Q: What chemical problem does this site on an Actinomycetes antitoxin pose for a binder?

A: Its helices mix nonpolar side chains with charged and polar ones, so a binder has to cover greasy surface without stranding polar groups away from water. All structures and outcomes here come from computation, and none has been checked by experiment.

Q: The target sequence is: MELVSIEARTALVASTEKSEFRDGTAAYDAASMAMIRLAALLERQEMTETAEAALSRDELAAIRTTRNIAAHAGYRNMNDDLLWLAVTERVPDILERLLSALPRA

The starting minibinder, 91 residues long, is: SSSELSEEAKEKVLEIYSKSGVAKKLESAFEKAENLGEEGQKSVAKYAQKILDKNPDIPPSQLLSFVKAALFWAGALFGWSEEELEEAEEE

Predicted starting complex, target first:
Amino acid sequence: MELVSIEARTALVASTEKSEFRDGTAAYDAASMAMIRLAALLERQEMTETAEAALSRDELAAIRTTRNIAAHAGYRNMNDDLLWLAVTERVPDILERLLSALPRA
Amino acid sequence: SSSELSEEAKEKVLEIYSKSGVAKKLESAFEKAENLGEEGQKSVAKYAQKILDKNPDIPPSQLLSFVKAALFWAGALFGWSEEELEEAEEE
């Protein structure tokens, strides 16, 4: 499940020392990919109702903007501290809310 | 003295965009940064100046989106307008 895969990446980042979190490290790549995959997941048509139920429009905008930063090499190094905060302090709760809002088949 | 550096960066960004429709929104975003404490505010202001220095032609709305995303992740409350949400969705 994509949410579980994203959560695993956030756990990898959280297990890393913040002082070693910078462009060119495995943890930075994991954080960047977590944001990219999360933004992509929330843009899927089947996720629209779940995203609206679990997240605010501001949260959606922040995730999309951060994906854009992470995907563009010219910007990502300027956001190390803020990417760290997003992935370690905020995204785990977002993932829990999304998981709880998923429709049961 | 270190708070003076952050305030200087904020004032430079606001001055550059003073004639655009983005200046008031950036000022509002920096005001919301007060909830981040001194280090959070310094980090956001320096981040905005670094982006602008590195990308002098960056669209003002894109800089605002980056600043608002930074503030959002640091725990500040703010809202994106419909226009800003559309620009944040642009690929």
């Amino acid at each position: 499940m994509e949410l579980v895969s994203i959560e695993a990446r956030t756990a990898l980042v959280a297990s890393t020392e913040k002082s070693e979190f910078r462009d060119g490290t495995a943890a930075y790549d994991a954080a960047s990919m977590a944001m990219i995959r999360l933004a992509a997941l929330l843009e899927r048509q089947e996720m629209t109702e779940t995203a609206e139920a679990a997240l605010s429009r501001d949260e959606l905008a922040a995730i999309r903007t951060t994906r854009n930063i992470a995907a563009h090499a010219g910007y990502r190094n300027m956001n190390d501290d803020l990417l760290w905060l997003a992935v370690t302090e905020r995204v785990p709760d977002i993932l829990e809310r999304l998981l709880s809002a998923l429709p049961r088949a | 003295s270190s708070s003076e550096l952050s305030e200087e960066a904020k004032e430079k960004v606001l001055e550059i965009y003073s004639k655009s429709g983005v200046a008031k929104k950036l000022e509002s975003a920096f005001e919301k940064a007060e909830n981040l404490g001194e280090e959070g505010q310094k980090s956001v202001a320096k981040y905005a100046q670094k982006i602008l220095d590195k990308n002098p032609d960056i669209p003002p709305s894109q800089l605002l989106s980056f600043v608002k995303a930074a503030l959002f992740w640091a725990g500040a409350l703010f809202g994106w307008s419909e226009e800003e949400l559309e620009e944040a969705e642009e690929e």

Where do they meet?

A: Binder helix 4 presents Phe66, Ala69, Ala70, Phe72 and Trp73. Helix 3 gathers around target Met78, while the binder's loop residue Trp80 and helix 5 residue Glu82 reach target Asp58 and Arg57, respectively.

Q: Up, down or flat: how does Ala74Asp with Glu82Arg affect binding?

A: Down, in the prediction. Binder Ala74, in helix 4, only grazes target Leu85, while Glu82 forms a salt bridge with target Arg57. The candidate has no reliable placement. Repulsion between arginines is a plausible cause, though the new aspartate may also contribute.

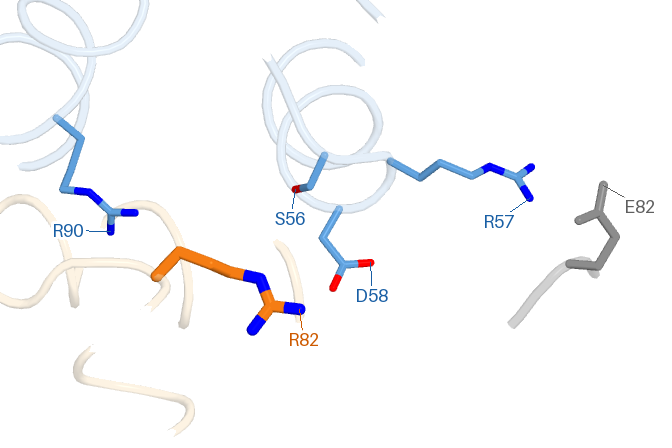
Glu82Arg overlaid on the earlier pose near target Arg57 and Asp58, with the old side chain gray, the new one orange and target residues blue. In every panel, a dashed line is a polar contact in that particular model; some don't hold up in repeat predictions, and the text doesn't count them.

Q: What's the binding outcome of Phe72Ser with Leu85Ala?

A: A predicted reduction. Binder Phe72 lies against target Asp58, Glu59 and Ala62, while binder Leu85, in helix 5, skims target Arg57 and Ala61. The new contacts are uncertain, but both substitutions remove nonpolar bulk, probably leaving this patch poorly covered.

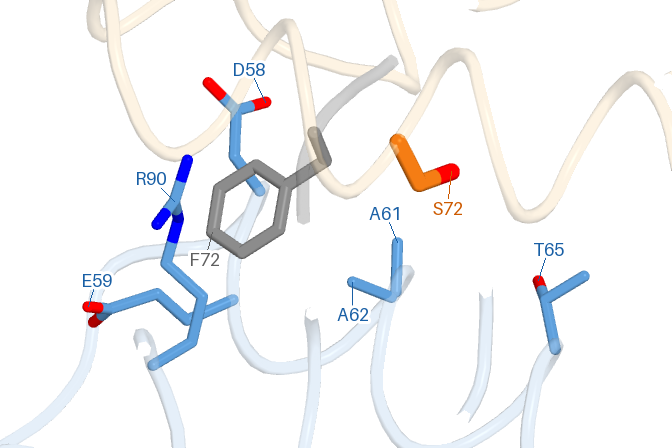
Phe72Ser with target Asp58, Glu59, Ala62 and Arg90.

Q: True or false: the candidate with Tyr47Phe, Ser65Leu, Ala88Ile and Glu91Gln binds less tightly than the starting design.

A: False; it is predicted to bind more tightly, and becomes the current lead. In helix 3, Phe47 keeps tyrosine's contacts with target Met78, Asn79 and Leu82. Leu65, like the serine, only brushes target Thr65. Previously unengaged positions join in: Ile88 in helix 5 rests on target Ala61 and Arg64, and the terminal Gln91 hydrogen-bonds to target Asn68. Binder Phe72 also gains packing against target Arg90. The wider interface probably helps, though no single substitution can be credited.

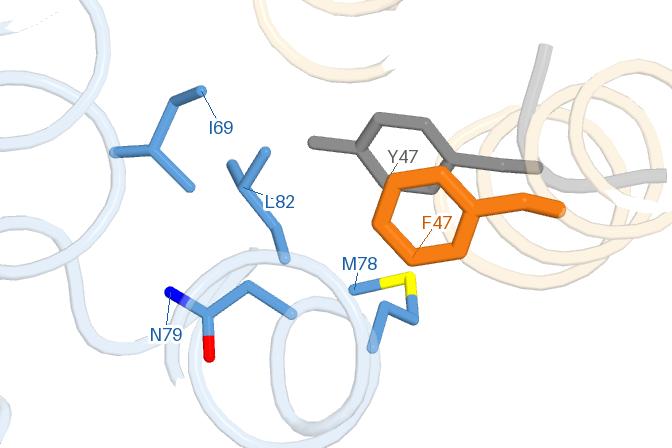
Tyr47Phe with target Ile69, Met78, Asn79 and Leu82.

Q: Give me a call on Phe72Met with Leu85Val: keep, cut or indifferent?

A: Cut; predicted binding worsens greatly, and no dependable arrangement emerges. Both replacements are nonpolar, so greasiness alone seems insufficient. Flexible methionine may not reproduce the flat ring's fit against target Ala62 and Arg90, and the branched valine may weaken binder helix 5.

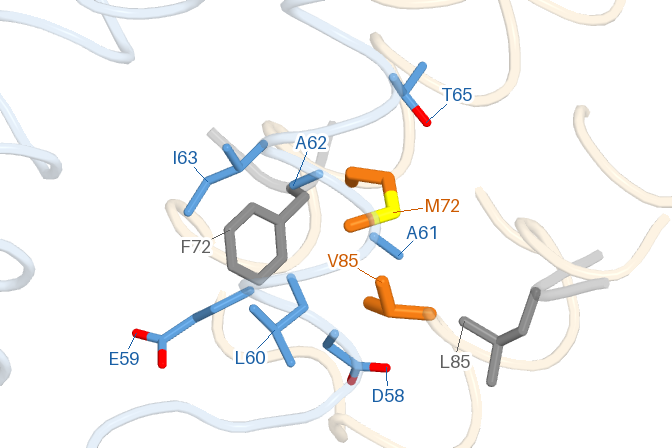
Phe72Met and Leu85Val overlaid on the earlier pose, near target Asp58, Glu59, Ala61 and Ala62.

Q: If Leu63Ala and Leu77Glu go into the binder, is the complex more or less stable?

A: More stable, as modelled, and both carry forward. Neither position, in helix 4 and the following loop, holds a steady target contact before or after. Elsewhere, binder Lys50 gains a hydrogen bond to the backbone of target Asn77 and binder Ile58 meets target Met78, while Trp73 loses target Val91. Any benefit appears indirect.

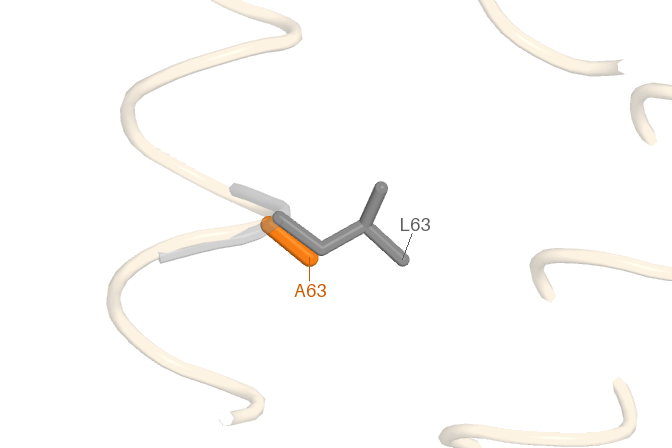
Leu63Ala, with no target residue near enough to draw.

Q: Does Lys50Asp with Trp80Lys send binding up, down or leave it flat?

A: Down sharply, by prediction. In helix 3, Asp50 still touches target Met78 but loses lysine's hydrogen bond to target Asn77 and salt bridge with target Asp80. Lys80 gives up tryptophan's hold on target Asp58, Ala61 and Ala62. Salt bridges to target Asp81 and Arg57 also disappear. Placing an acid near acids and removing a broad ring could both be costly.

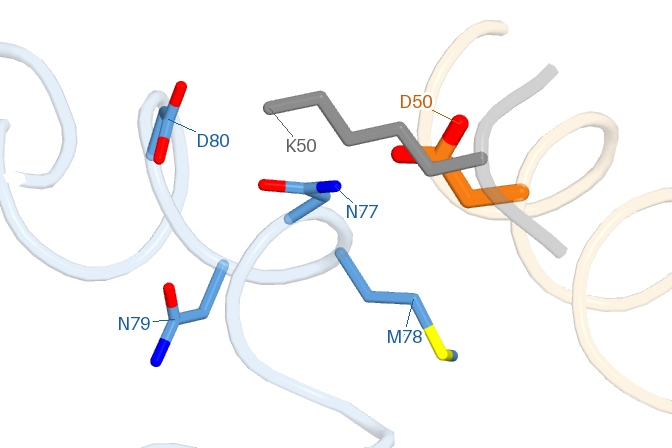
Lys50Asp with target Asn77, Met78, Asn79 and Asp80.

Q: What's the outcome for binding of Trp73Phe with Ile88Glu?

A: A large predicted reduction, with no trustworthy binding geometry. In the current lead, Trp73 nestles among target Met35, Ala62, Ile63, Leu82, Ala86, Arg90 and Ile94, and hydrogen-bonds to target Thr66. Phenylalanine is smaller and lacks the ring NH donor. Glu88 also brings charge to a spot where isoleucine covers target Ala61, so either could be responsible.

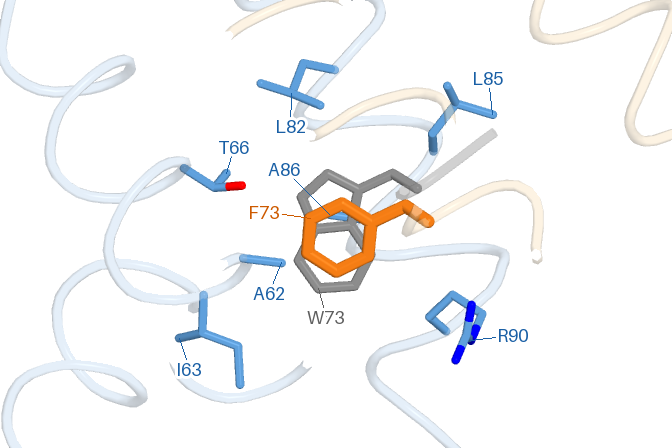
Trp73Phe with target Ala62, Ile63, Thr66 and Ala86.

Q: True or false: combining Asp57Gly, Phe66Met, Ala69Ser and Glu89Leu gives looser binding than the current lead.

A: True; predicted binding is far looser, and the candidate cannot be placed with confidence. In the current lead, Phe66 covers target Thr65, Ile69 and Tyr75, Ala69 sits against target Thr65, and Glu89 in helix 5 pairs with target Arg64. The binder's loop residue Asp57 grazes target Tyr75. Poorer packing, a missing salt bridge and a floppier loop are all possible causes.

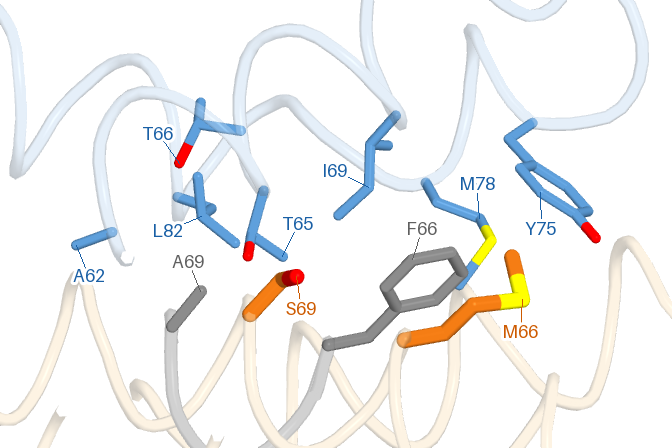
Phe66Met and Ala69Ser overlaid on the earlier pose, near target Thr65, Ile69 and Tyr75.

Q: Keep, cut or indifferent on Glu82Leu with Gln91Ile?

A: Cut; computed binding worsens greatly, leaving the new contacts unresolved. Hydrocarbon side chains can replace neither Glu82's salt bridge with target Arg57 nor Gln91's hydrogen bond to target Asn68, which suggests that at least one of these pairings matters.

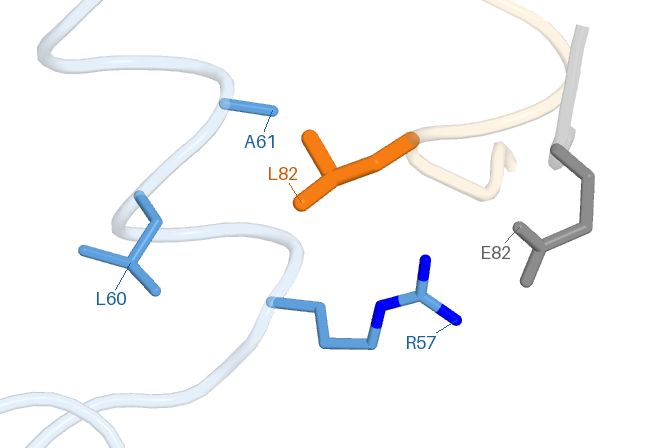
Glu82Leu overlaid on the earlier pose, near target Arg57, Leu60 and Ala61.

Q: With Leu65Val and Trp73Leu, would the complex be more or less stable?

A: Much less stable, in the model. Val65 makes closer contact with target Thr65, but Leu73 retains only target Ala62 from tryptophan's pocket and loses the hydrogen bond to target Thr66. The binder shifts, shedding contacts with target Asp81, Met78 and Tyr75. As with phenylalanine, an underfilled pocket is a likely explanation.

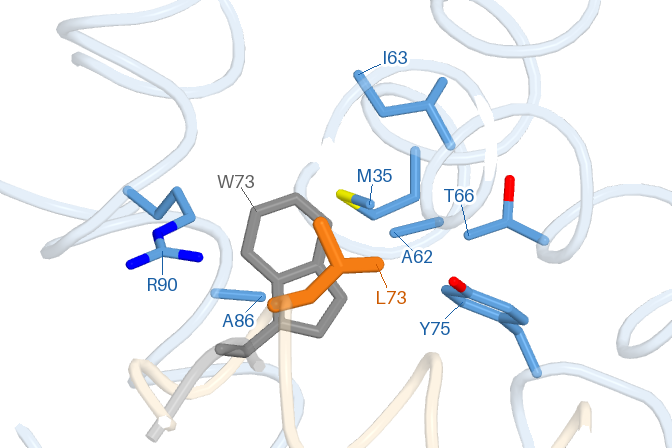
Trp73Leu with target Met35, Ala62, Ile63 and Thr66.

Q: Up, down or flat for Lys19Ser with Gln62Leu?

A: Down, as predicted. Binder loop position 19 has no steady target contact either way. In helix 4, Gln62 hydrogen-bonds to target Tyr75, whereas leucine simply leans on it. Contacts with target Leu85 and Val91 appear, but binder Phe47 loses target Leu82 and Phe66 loses target Thr65. The tyrosine may be better served by a polar partner here.

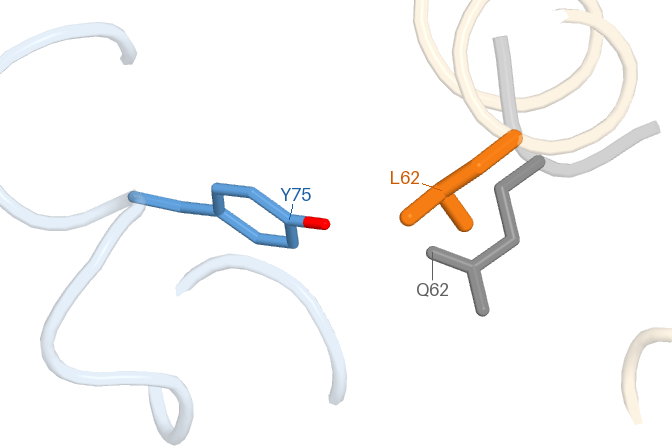
Gln62Leu with target Tyr75.

Q: What binding outcome follows from Gly37Thr with Phe78Val?

A: A predicted improvement, so both join the current lead. Both sit in binder loops: position 37 stays without a steady target contact, and valine skims target Asp58 as phenylalanine does. Binder Trp80 even loses its contact with target Ala62. The contacts do not explain this gain.

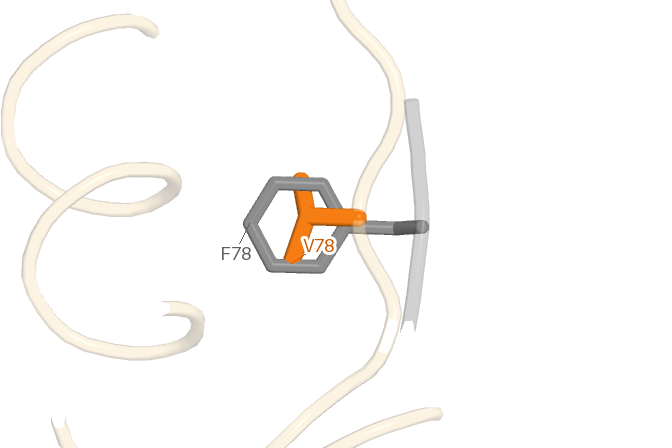
Phe78Val, with no target residue close enough to show.

Q: True or false: Ile58Gln with Gln62Met binds less tightly than the current lead.

A: True; weaker binding is expected. The binder's loop residue Ile58 lies across target Tyr75 and Met78, and glutamine holds neither. Met62 trades the hydrogen bond to Tyr75 for contact with target His72. Binder Lys50 also loses its polar links to target Asn77 and Asp80. This patch seems to prefer the existing arrangement of nonpolar and polar partners.

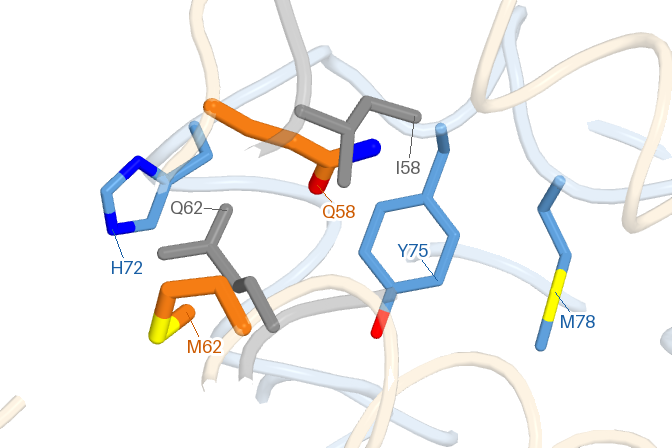
Ile58Gln and Gln62Met with target His72, Tyr75 and Met78.

Q: Your call on Ser6Leu with Asp53Glu: keep, cut or indifferent?

A: Keep; modelled binding improves, making this the current lead. Neither position, in binder helices 1 and 3, steadily touches the target before or after. Trp80 regains target Ala62, and Gln91 adds packing against target Asn68. Leucine and glutamate generally favor helices more than serine and aspartate do, so a steadier scaffold is one possibility.

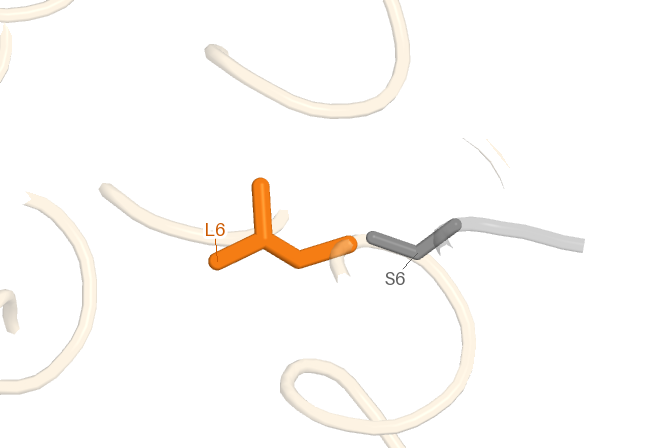
Ser6Leu, with no target residue within drawing range.

Q: Would Glu39Trp with Trp80Leu make the complex more or less stable?

A: Far less stable, by prediction. In helix 3, Glu39 forms a salt bridge with target Lys18, though it sits near the like charge of target Glu89. Tryptophan instead lies against target Lys18 and Leu85. Leu80 keeps target Asp58 and Ala61 but loses Ala62, and binder Ala70 parts from target Leu82. The new packing apparently cannot offset the missing ion pair, the smaller loop side chain, or both.

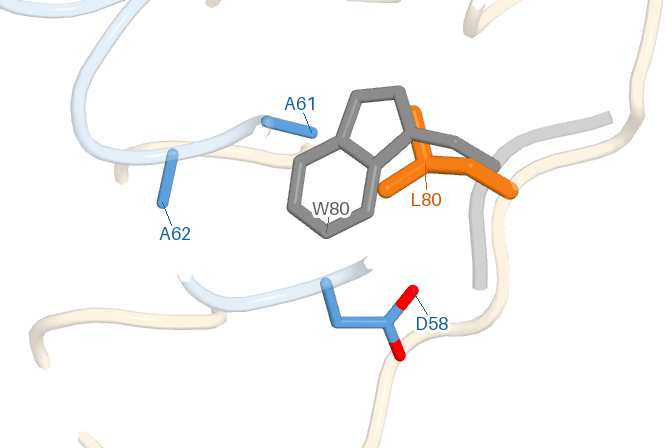
Trp80Leu with target Asp58, Ala61 and Ala62.

Q: Is binding up, down or flat with Leu71Ala and Ala74Glu?

A: Down, in the model. Both are in binder helix 4, where position 71 makes no steady target contact either way. Glu74 engages target Leu85 more than alanine does, and backbone hydrogen bonds to target Arg90 and Asp58 appear. However, binder Lys54 loses its hydrogen bond to target Asn77, and binder Asp57 and Ile58 lose contacts with target Tyr75. As with aspartate earlier, an acid may sit poorly beside the target's leucine, though removing Leu71 could also loosen the fold.

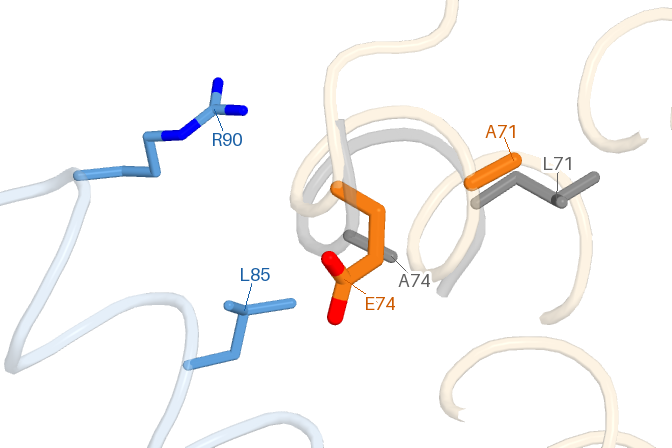
Ala74Glu and Leu71Ala with target Leu85 and Arg90.

Q: Which design comes out best overall?

A: The one carrying Tyr47Phe, Ser65Leu, Ala88Ile, Glu91Gln, Leu63Ala, Leu77Glu, Gly37Thr, Phe78Val, Ser6Leu and Asp53Glu. It is predicted to bind far better than the start, with a confidently modelled interface.

Its sequence is: SSSELLEEAKEKVLEIYSKSGVAKKLESAFEKAENLTEEGQKSVAKFAQKILEKNPDIPPSQALLFVKAALFWAGAEVGWSEEELEEIEEQ

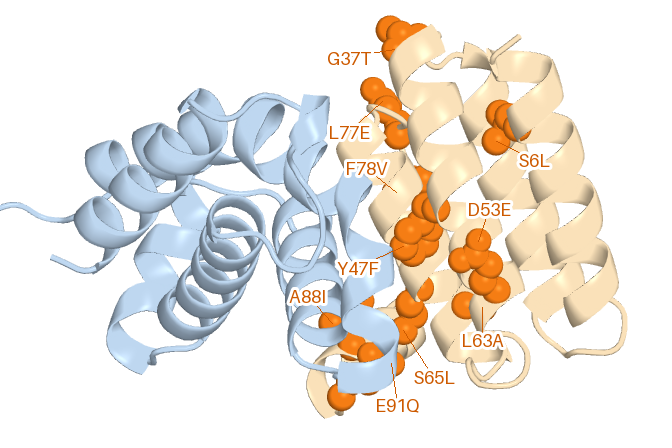
The whole final complex, with the target pale blue, the binder pale orange and side chains that differ from the start as orange spheres.

Q: What does this target want from a binder?

A: The predictions favor an aromatic core on the binder: Trp73 filling the pocket and bonding to target Thr66, Phe72 and Trp80 covering the surface around target Ala62, and Phe47 and Phe66 meeting target Ile69. Nonpolar Ile58 and Ile88 extend that cover to target Tyr75 and Ala61.

Around the core they favor matched polar partners: binder Glu39 and Glu82 for target Lys18 and Arg57, binder Lys46 and Lys50 for target Asp81 and Asp80, and binder Gln62 and Gln91 for target Tyr75 and Asn68. Because the substitutions come in groups, each position's role remains an inference. The predictions disfavor candidates that shrink the core aromatics, put an acid at binder position 74, reverse paired charges or exchange those polar partners for hydrophobic bulk.